The target was KWG Leptospira, from Moraxella.

Target sequence: MKIRISLNGEWRQLKKDGKYGVINKTGKVLIPFEYDSYLFPIAKGIFMIEVNGKYGAISDDGRVLIPIQYDFISEFYHDVAKVELNGETFYIDKQGNRLP

Starting nanobody, numbered sequentially: QVQLVETGGGLVQAGGSLRLSCVASGGTFSSYKMGWFRQAPGKERDFVAGIFIKHDYTYYQDSVKGRFTISRDNAKNTVYLQMNSLKPEDTAVYYCKATPESISWDSDDGVVWGRGTLVTVSS

Structure prediction before any mutation:
């Protein structure tokens, strides 16, 4: 069984039956085991999710914050992430709202 | 049609360093997600580090973050994995993977694997 522990020990990422999920240090499931790819942390409590080469973001409370639709999503810097959709690059906030 | 060849593996003592190379041929890699995976004896193949070539954006498994660095040389169609502060737990066969950007990192569809290069870290 593959176990990946956060740098601060507050969460662990596991692969179970071919699917990635995240648990906290007491074993509570934070992100369900439904994702085919490693869930990269992209902000505190926020993980990148990927399905078939499309990207979104999920909170460590299990809610999808940014729908899976982008061809690329960066980490958040100062609450802003770069995304790409259909060849166009632009910026979004943590709620998925497009910024000017 | 893309082919991948890994080199740079070997035997090293704990605390040492190695640099792996993955040379791609037979196609362009500028639109690929390139990655390193490793398989320890008796274990499943596991993600180590990845790079979106188009965006020059890198990702790491937490256990290697700060110790390993993935980089690329587009002119040579080559991706590197610099491995520092090696530990016995890093012992594995290391594989290079080329994944089209439209395909999941862990998918077997439309992906290319290298043959692997063995890294052994002695205590």
């Amino acid at each position: 069984m593959k176990i990946r522990i956060s740098l601060n020990g507050e969460w662990r990422q596991l692969k179970k039956d071919g699917k990635y999920g995240v648990i906290n240090k007491t074993g509570k499931v934070l992100i369900p085991f439904e994702y085919d790819s490693y869930l990269f942390p992209i902000a505190k409590g926020i993980f990148m999710i990927e399905v078939n080469g499309k990207y979104g973001a999920i909170s460590d409370d299990g809610r999808v914050l940014i729908p899976i639709q982008y061809d690329f999503i960066s980490e958040f810097y100062h609450d802003v992430a770069k995304v790409e959709l259909n060849g166009e690059t632009f910026y979004i906030d943590k709620q998925g709202n497009r910024l000017p | 049609q893309v082919q991948l060849v890994e080199t740079g593996g070997g035997l090293v003592q704990a605390g040492g360093s190695l640099r792996l190379s993955c040379v791609a041929s037979g196609g362009t890699f500028s639109s690929y997600k390139m990655g390193w995976f490793r398989q320890a004896p008796g274990k499943e193949r596991d993600f180590v580090a990845g790079i979106f070539i188009k965006h020059d954006y890198t990702y790491y498994q937490d256990s290697v973050k700060g110790r390993f660095t993935i980089s690329r040389d587009n002119a040579k169609n080559t991706v590197y994995l610099q491995m520092n502060s090696l530990k016995p737990e890093d012992t594995a066969v290391y594989y290079c993977k080329a994944t089209p950007e439209s395909i999941s990192w862990d998918s077997d569809d439309g992906v290319v694997w290298g043959r692997g290069t063995l890294v052994t870290v002695s205590s």

All structures and outcomes were computed predictions, and none was confirmed by experiment.

## Candidate 1: Y59M/S104Y

In the starting binder, the first template, Tyr59 of CDR2 lay against target Phe40 and Met48 and hydrogen-bonded to the Ile73 backbone. Ser104 of CDR3 bonded to target Glu50 and the Asn52 backbone. The Y59M/S104Y change was predicted to hurt binding. No reliable complex emerged to show which replacement was responsible.

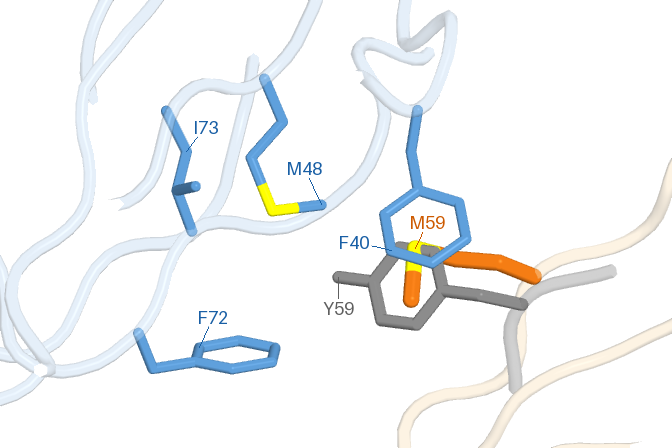
Y59M, with the old side chain gray, the new one orange, and target Phe40, Met48 and Ile73 blue. These views use one predicted model apiece and draw its polar contacts as dashes; the text counts only contacts that most of the models share.

## Candidate 2: S102A/I103V

In CDR3, Ser102 only grazed target Asn52 and Gly53, and Ile103 grazed Glu50 and Gly53. Relative to the template, S102A/I103V left the modelled association essentially unaltered and was not kept. The smaller residues made the same faint contacts, suggesting peripheral roles.

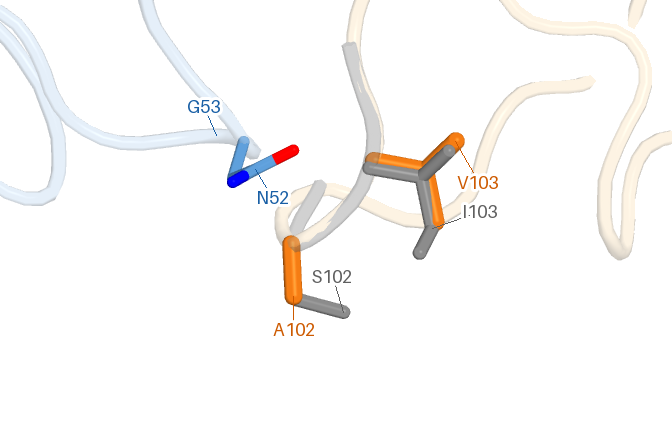
S102A/I103V beside target Asn52 and Gly53.

## Candidate 3: F52W/D106H

Phe52 of CDR2 rested on target Tyr55 and Phe72. Asp106 of CDR3 formed a salt bridge with target Lys15 and both packed against and hydrogen-bonded to Tyr20. The binder with F52W/D106H was expected to bind about as avidly as the template, which was retained. Trp52 kept both aromatic partners, while His106 moved to target Ser37 and Tyr38. Binder Gln61 gained a hydrogen bond to target Arg4 and Tyr59 lost its bond to Ile73, so gains may have balanced losses.

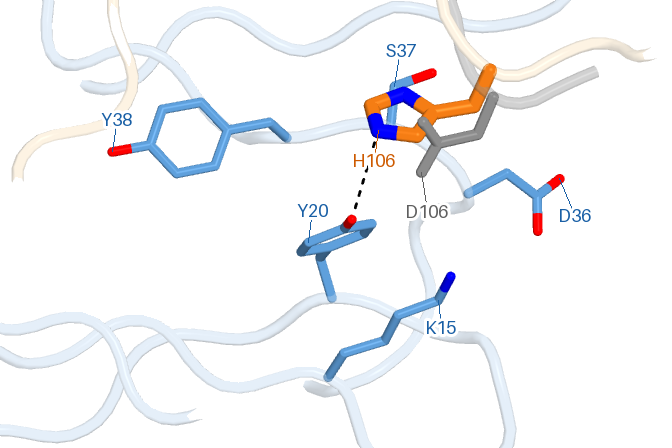
D106H among target Lys15, Tyr20, Ser37 and Tyr38.

## Candidate 4: Y57F/S104L

Tyr57 of CDR2 contacted target Phe72, Ser74 and Glu75, hydrogen-bonding to the glutamate's backbone and side chain. Binder Ser104 bonded to target Glu50 and Asn52. Y57F/S104L gave a weaker predicted hit than the template, with no dependable pose. Both replacements removed a hydroxyl, so lost hydrogen bonding was a plausible cause.

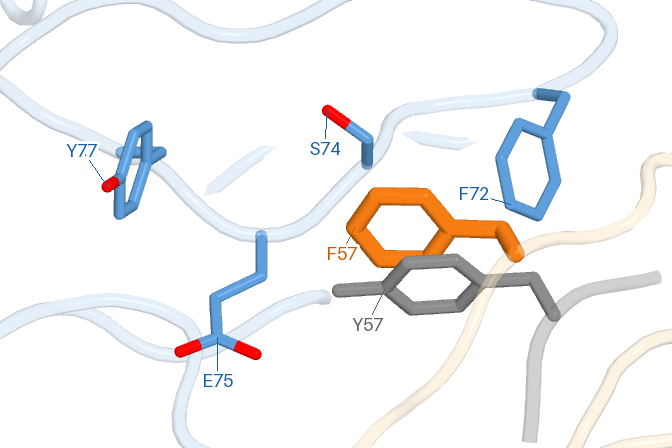
Y57F near target Phe72, Ser74 and Glu75.

## Candidate 5: F52V/Y59D

Binder Phe52 covered target Tyr55 and Phe72, and Tyr59 covered target Phe40 and Met48. For predicted binding, F52V/Y59D was harmful. The binder could not be placed with confidence, perhaps because a carboxylate at position 59 would be costly to bury against nonpolar side chains.

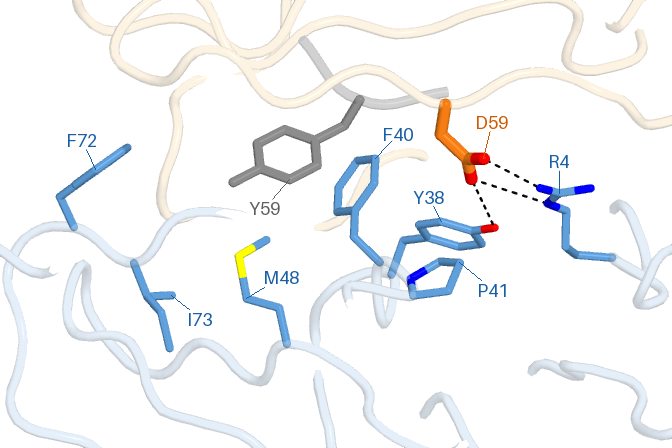
Y59D near target Phe40, Met48 and Ile73.

## Candidate 6: Y57R/Y59T

The binder's Tyr57 and Tyr59 together spanned target Phe40, Met48 and the stretch from Phe72 to Glu75. The Y57R/Y59T change hurt computed binding. No trustworthy pose resulted, possibly because two rings' worth of packing had been removed.

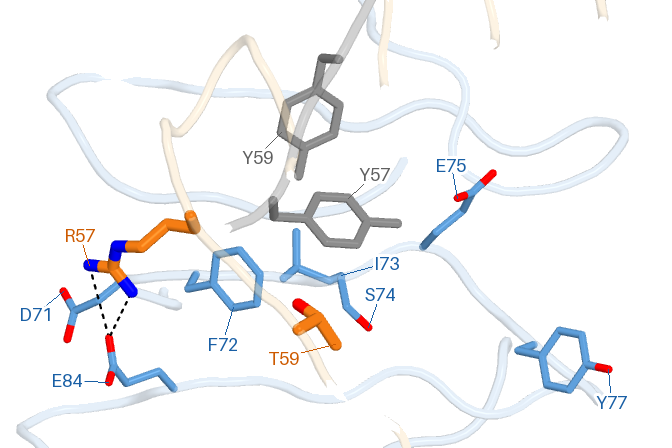
Y57R/Y59T along target Phe72, Ile73, Ser74 and Glu75.

## Candidate 7: Y57N/D106H

Binder Tyr57 engaged target Phe72, Ser74 and Glu75, while Asp106 held target Lys15 and Tyr20. Y57N/D106H did not appreciably alter the predicted association, and the template stood. Asn57 touched only Phe72, and His106 met target Ser37 and Tyr38, bonding to the latter's backbone. New contacts may have compensated: binder His55 reached target Glu84, Asp62 reached target Trp11, and Lys65 formed a salt bridge with target Glu75.

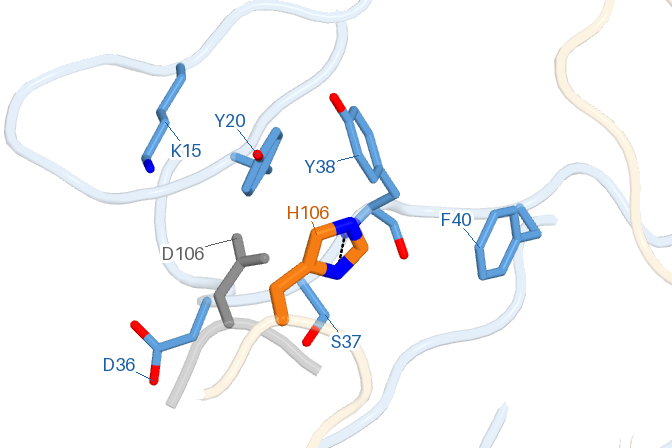
D106H with target Lys15, Tyr20, Ser37 and Tyr38.

## Candidate 8: F52D/E101R

Binder Phe52 lay on target Tyr55 and Phe72, whereas Glu101 of CDR3 merely brushed Gly53. The binder with F52D/E101R was expected to bind more avidly than the template and took its place. Asp52 only grazed target Phe72, Arg101 lightly touched target Gly53, Asp71 and Glu84, and binder Tyr59 lost its bond to Ile73. These contacts did not explain the gain, although a positive charge near two target carboxylates may have helped.

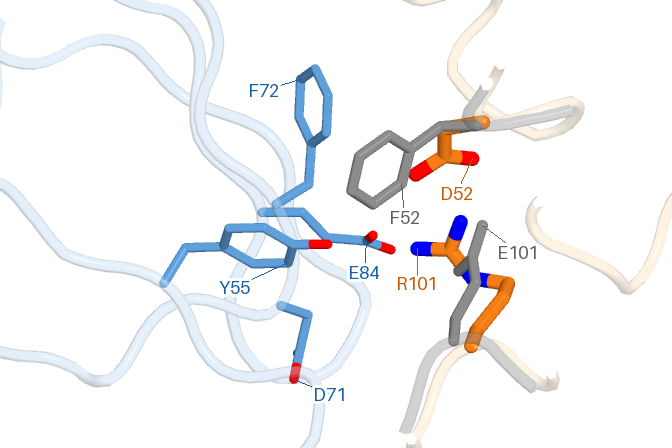
F52D/E101R near target Tyr55, Asp71, Phe72 and Glu84.

## Candidate 9: W105F/D106W

In the new template, Trp105 skimmed target Ser37, Phe40, Glu50 and Tyr55, and Asp106 packed against and bonded to target Tyr20. W105F/D106W gave a stronger predicted hit and was carried forward. The pose shifted, leaving Phe105 without a stable contact and Trp106 against target Tyr38 and Phe40. Binder Tyr57 gained a hydrogen bond to target Glu75, while Ser104 lost its bond to Asn52. The broad indole probably suited the aromatic patch, though neither replacement was tested alone.

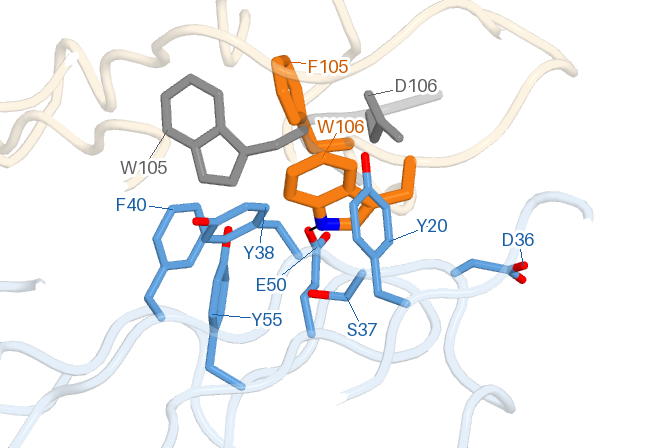
W105F/D106W with target Tyr20, Tyr38, Phe40 and Glu50.

## Candidate 10: Y57L/W106F

Binder Tyr57 lay on target Phe72 and Ser74 and hydrogen-bonded to Glu75, while Trp106 covered target Tyr38 and Phe40. For modelled binding, Y57L/W106F was very harmful. Leu57 retained only Phe72, and Phe106 met target Ser37, Tyr38 and Phe40. The lost Glu75 bonds, the smaller ring or both may have outweighed new bonds from binder Ser104 to target Ser37 and Glu50.

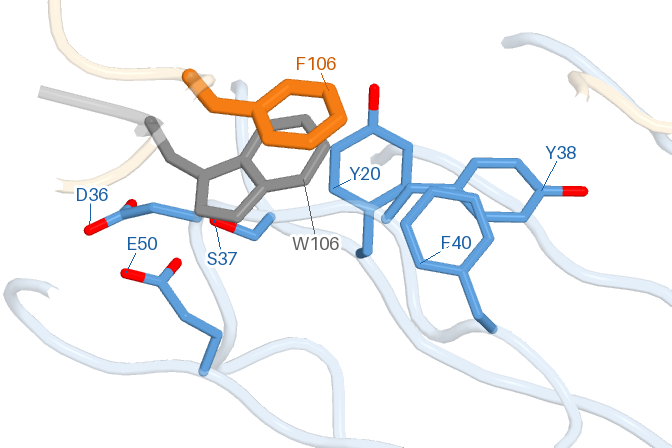
W106F beside target Ser37, Tyr38 and Phe40.

## Candidate 11: Y59F/W106I

Binder Tyr59 and Trp106 shared target Phe40 and also touched Met48 and Tyr38, respectively. The Y59F/W106I change was predicted to hurt binding severely, and no reliable pose was found. Since position 59 kept its ring, loss of the indole was the likelier cause.

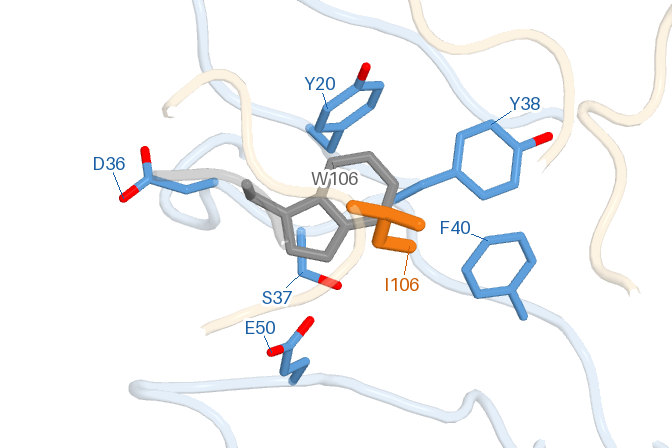
W106I laid onto the template's pose, near target Tyr38 and Phe40.

## Candidate 12: S104N/S107G

Binder Ser104 rested against target Glu50, and Ser107 had no persistent partner. Relative to the template, S104N/S107G strengthened the computed association and was adopted. Asn104 kept the Glu50 contact and hydrogen-bonded to the backbones of target Asn52 and Gly53, while the Gly107 backbone bonded to target Ser37. The binder's Trp106 backbone also bonded to Glu50, and framework Glu44 and Asp62 reached target Lys2 and Leu7, respectively. The amide's longer reach and glycine's flexibility may together have seated the loop more closely.

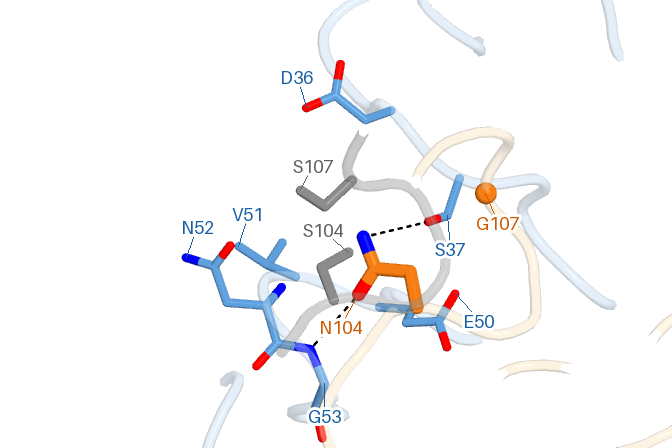
S104N/S107G with target Ser37, Glu50, Asn52 and Gly53.

## Candidate 13: N104Y/W106V

Binder Asn104 held target Glu50, Asn52 and Gly53. Trp106 now packed among target Tyr38, Phe40, Met48 and Glu50, its backbone bonding to Tyr38 and Glu50. N104Y/W106V gave a far weaker predicted hit than the template, without a credible pose. Tyrosine may have crowded position 104, and valine probably could not fill the indole's space.

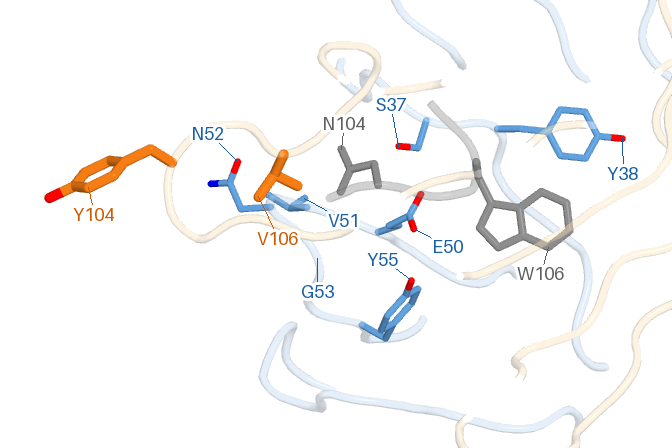
N104Y/W106V laid onto the template's pose, near target Tyr38, Glu50 and Asn52.

## Candidate 14: Y57N/N104R

Binder Tyr57 packed against target Phe72, Ser74 and Tyr77 and bonded to Glu75 and Tyr77, while Asn104 bonded to target Asn52 and Gly53. For predicted binding, Y57N/N104R was very harmful, and the pose was unresolved. Y57N had been tolerated alongside D106H, which cast suspicion on the long arginine, although the template had since changed.

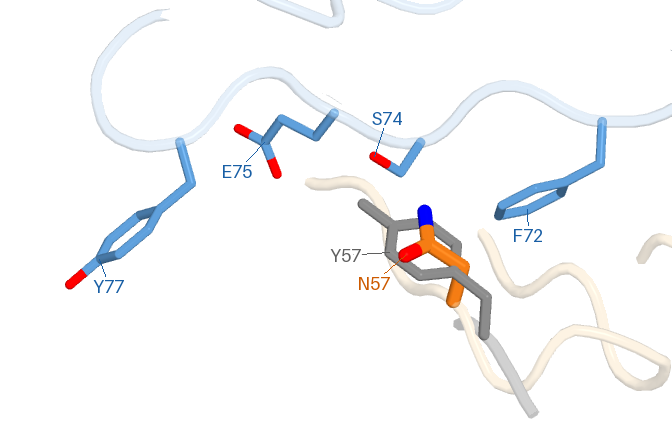
Y57N near target Phe72, Ser74, Glu75 and Tyr77.

## Candidate 15: Y59V/F105I

Binder Tyr59 lay on target Phe40 and Met48 and again bonded to Ile73, while the Phe105 backbone bonded to target Glu50. The binder with Y59V/F105I was expected to bind far less avidly than the template. No dependable complex emerged. Valine may have been too short for the nonpolar patch, or the branched isoleucine may have distorted CDR3.

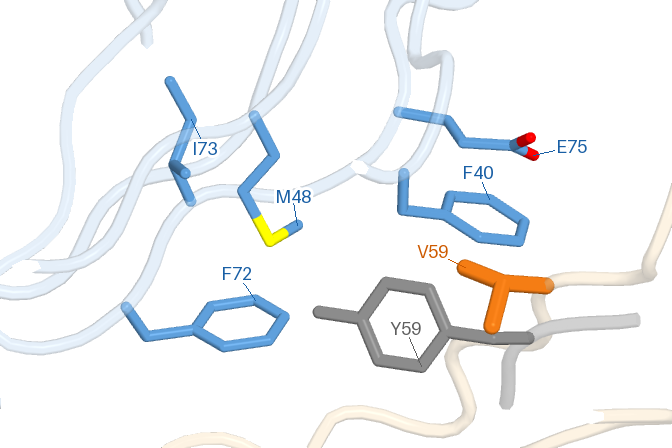
Y59V beside target Phe40, Met48 and Ile73.

## Candidate 16: Y59D/N104H

Binder Tyr59 engaged target Phe40, Met48 and Ile73, and Asn104 engaged target Glu50, Asn52 and Gly53. The Y59D/N104H change greatly hurt modelled binding and left the placement uncertain. Aspartate again seemed ill suited to a nonpolar surface, and histidine's ring may not have reproduced the amide's bonds.

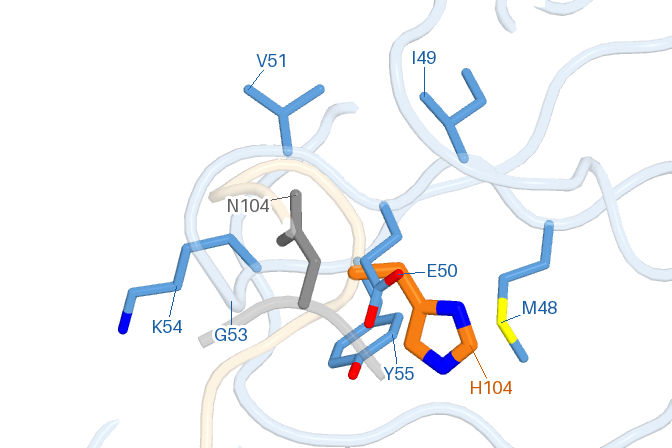
N104H laid onto the template's pose, near target Glu50, Val51 and Gly53.

## Candidate 17: G107W/D108L

The binder's Gly107 backbone bonded to target Ser37, and Asp108 formed a salt bridge with target Lys15. Relative to the template, G107W/D108L sharply weakened the predicted association, and no reliable pose remained. Leucine could not preserve the charge pair, and tryptophan may have obstructed the loop's approach.

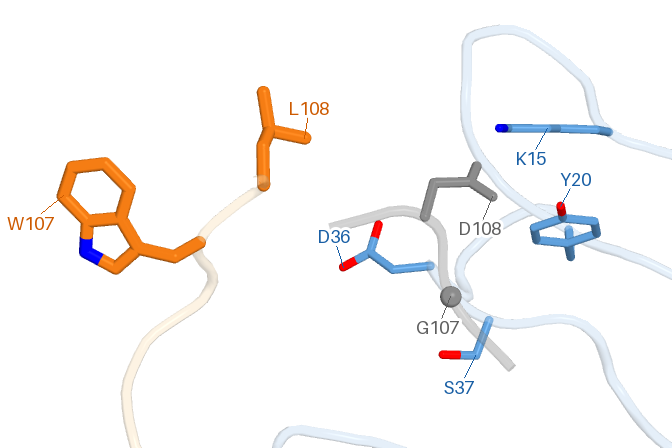
G107W/D108L laid onto the template's pose, near target Lys15 and Ser37.

## The final design and the target's preferences

Candidate 12 was the best design, carrying F52D/E101R/S104N/W105F/D106W/S107G. Its predicted binding was far better than that of the starting nanobody, and its interface was modelled with moderate confidence.

Final sequence: QVQLVETGGGLVQAGGSLRLSCVASGGTFSSYKMGWFRQAPGKERDFVAGIDIKHDYTYYQDSVKGRFTISRDNAKNTVYLQMNSLKPEDTAVYYCKATPRSINFWGDDGVVWGRGTLVTVSS

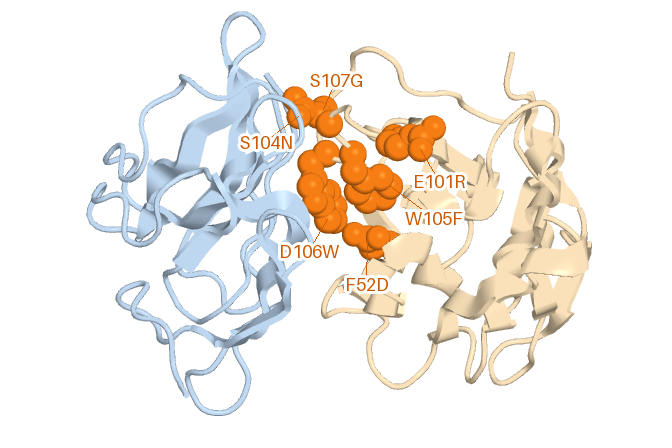
The final complex, with the target pale blue, the binder pale orange and the side chains that differ from the start as orange spheres.

Because replacements came in pairs, individual roles remained inferences. In CDR3, the predictions favored tryptophan at 106 against target Tyr38, Phe40 and Met48, and a compact polar residue at 104, preferably asparagine, to bond to the target backbone at Asn52 and Gly53. They also favored glycine at 107 beside target Ser37 and an acid at 108 opposite target Lys15.

In CDR2, they favored Tyr59 over target Phe40 and Met48 and, in the later templates, Tyr57 beside target Phe72 and Glu75. Position 52 needed no aromatic ring, at least alongside Arg101. Binder Lys54 and His55 engaged target Glu84, and binder Lys33 bonded to target Tyr55, but none of these was varied.

The predictions disfavored every candidate that replaced Tyr59, put a bulky or nonpolar residue at 104, or shrank Trp106, as well as the one that placed large hydrophobic residues at 107 and 108.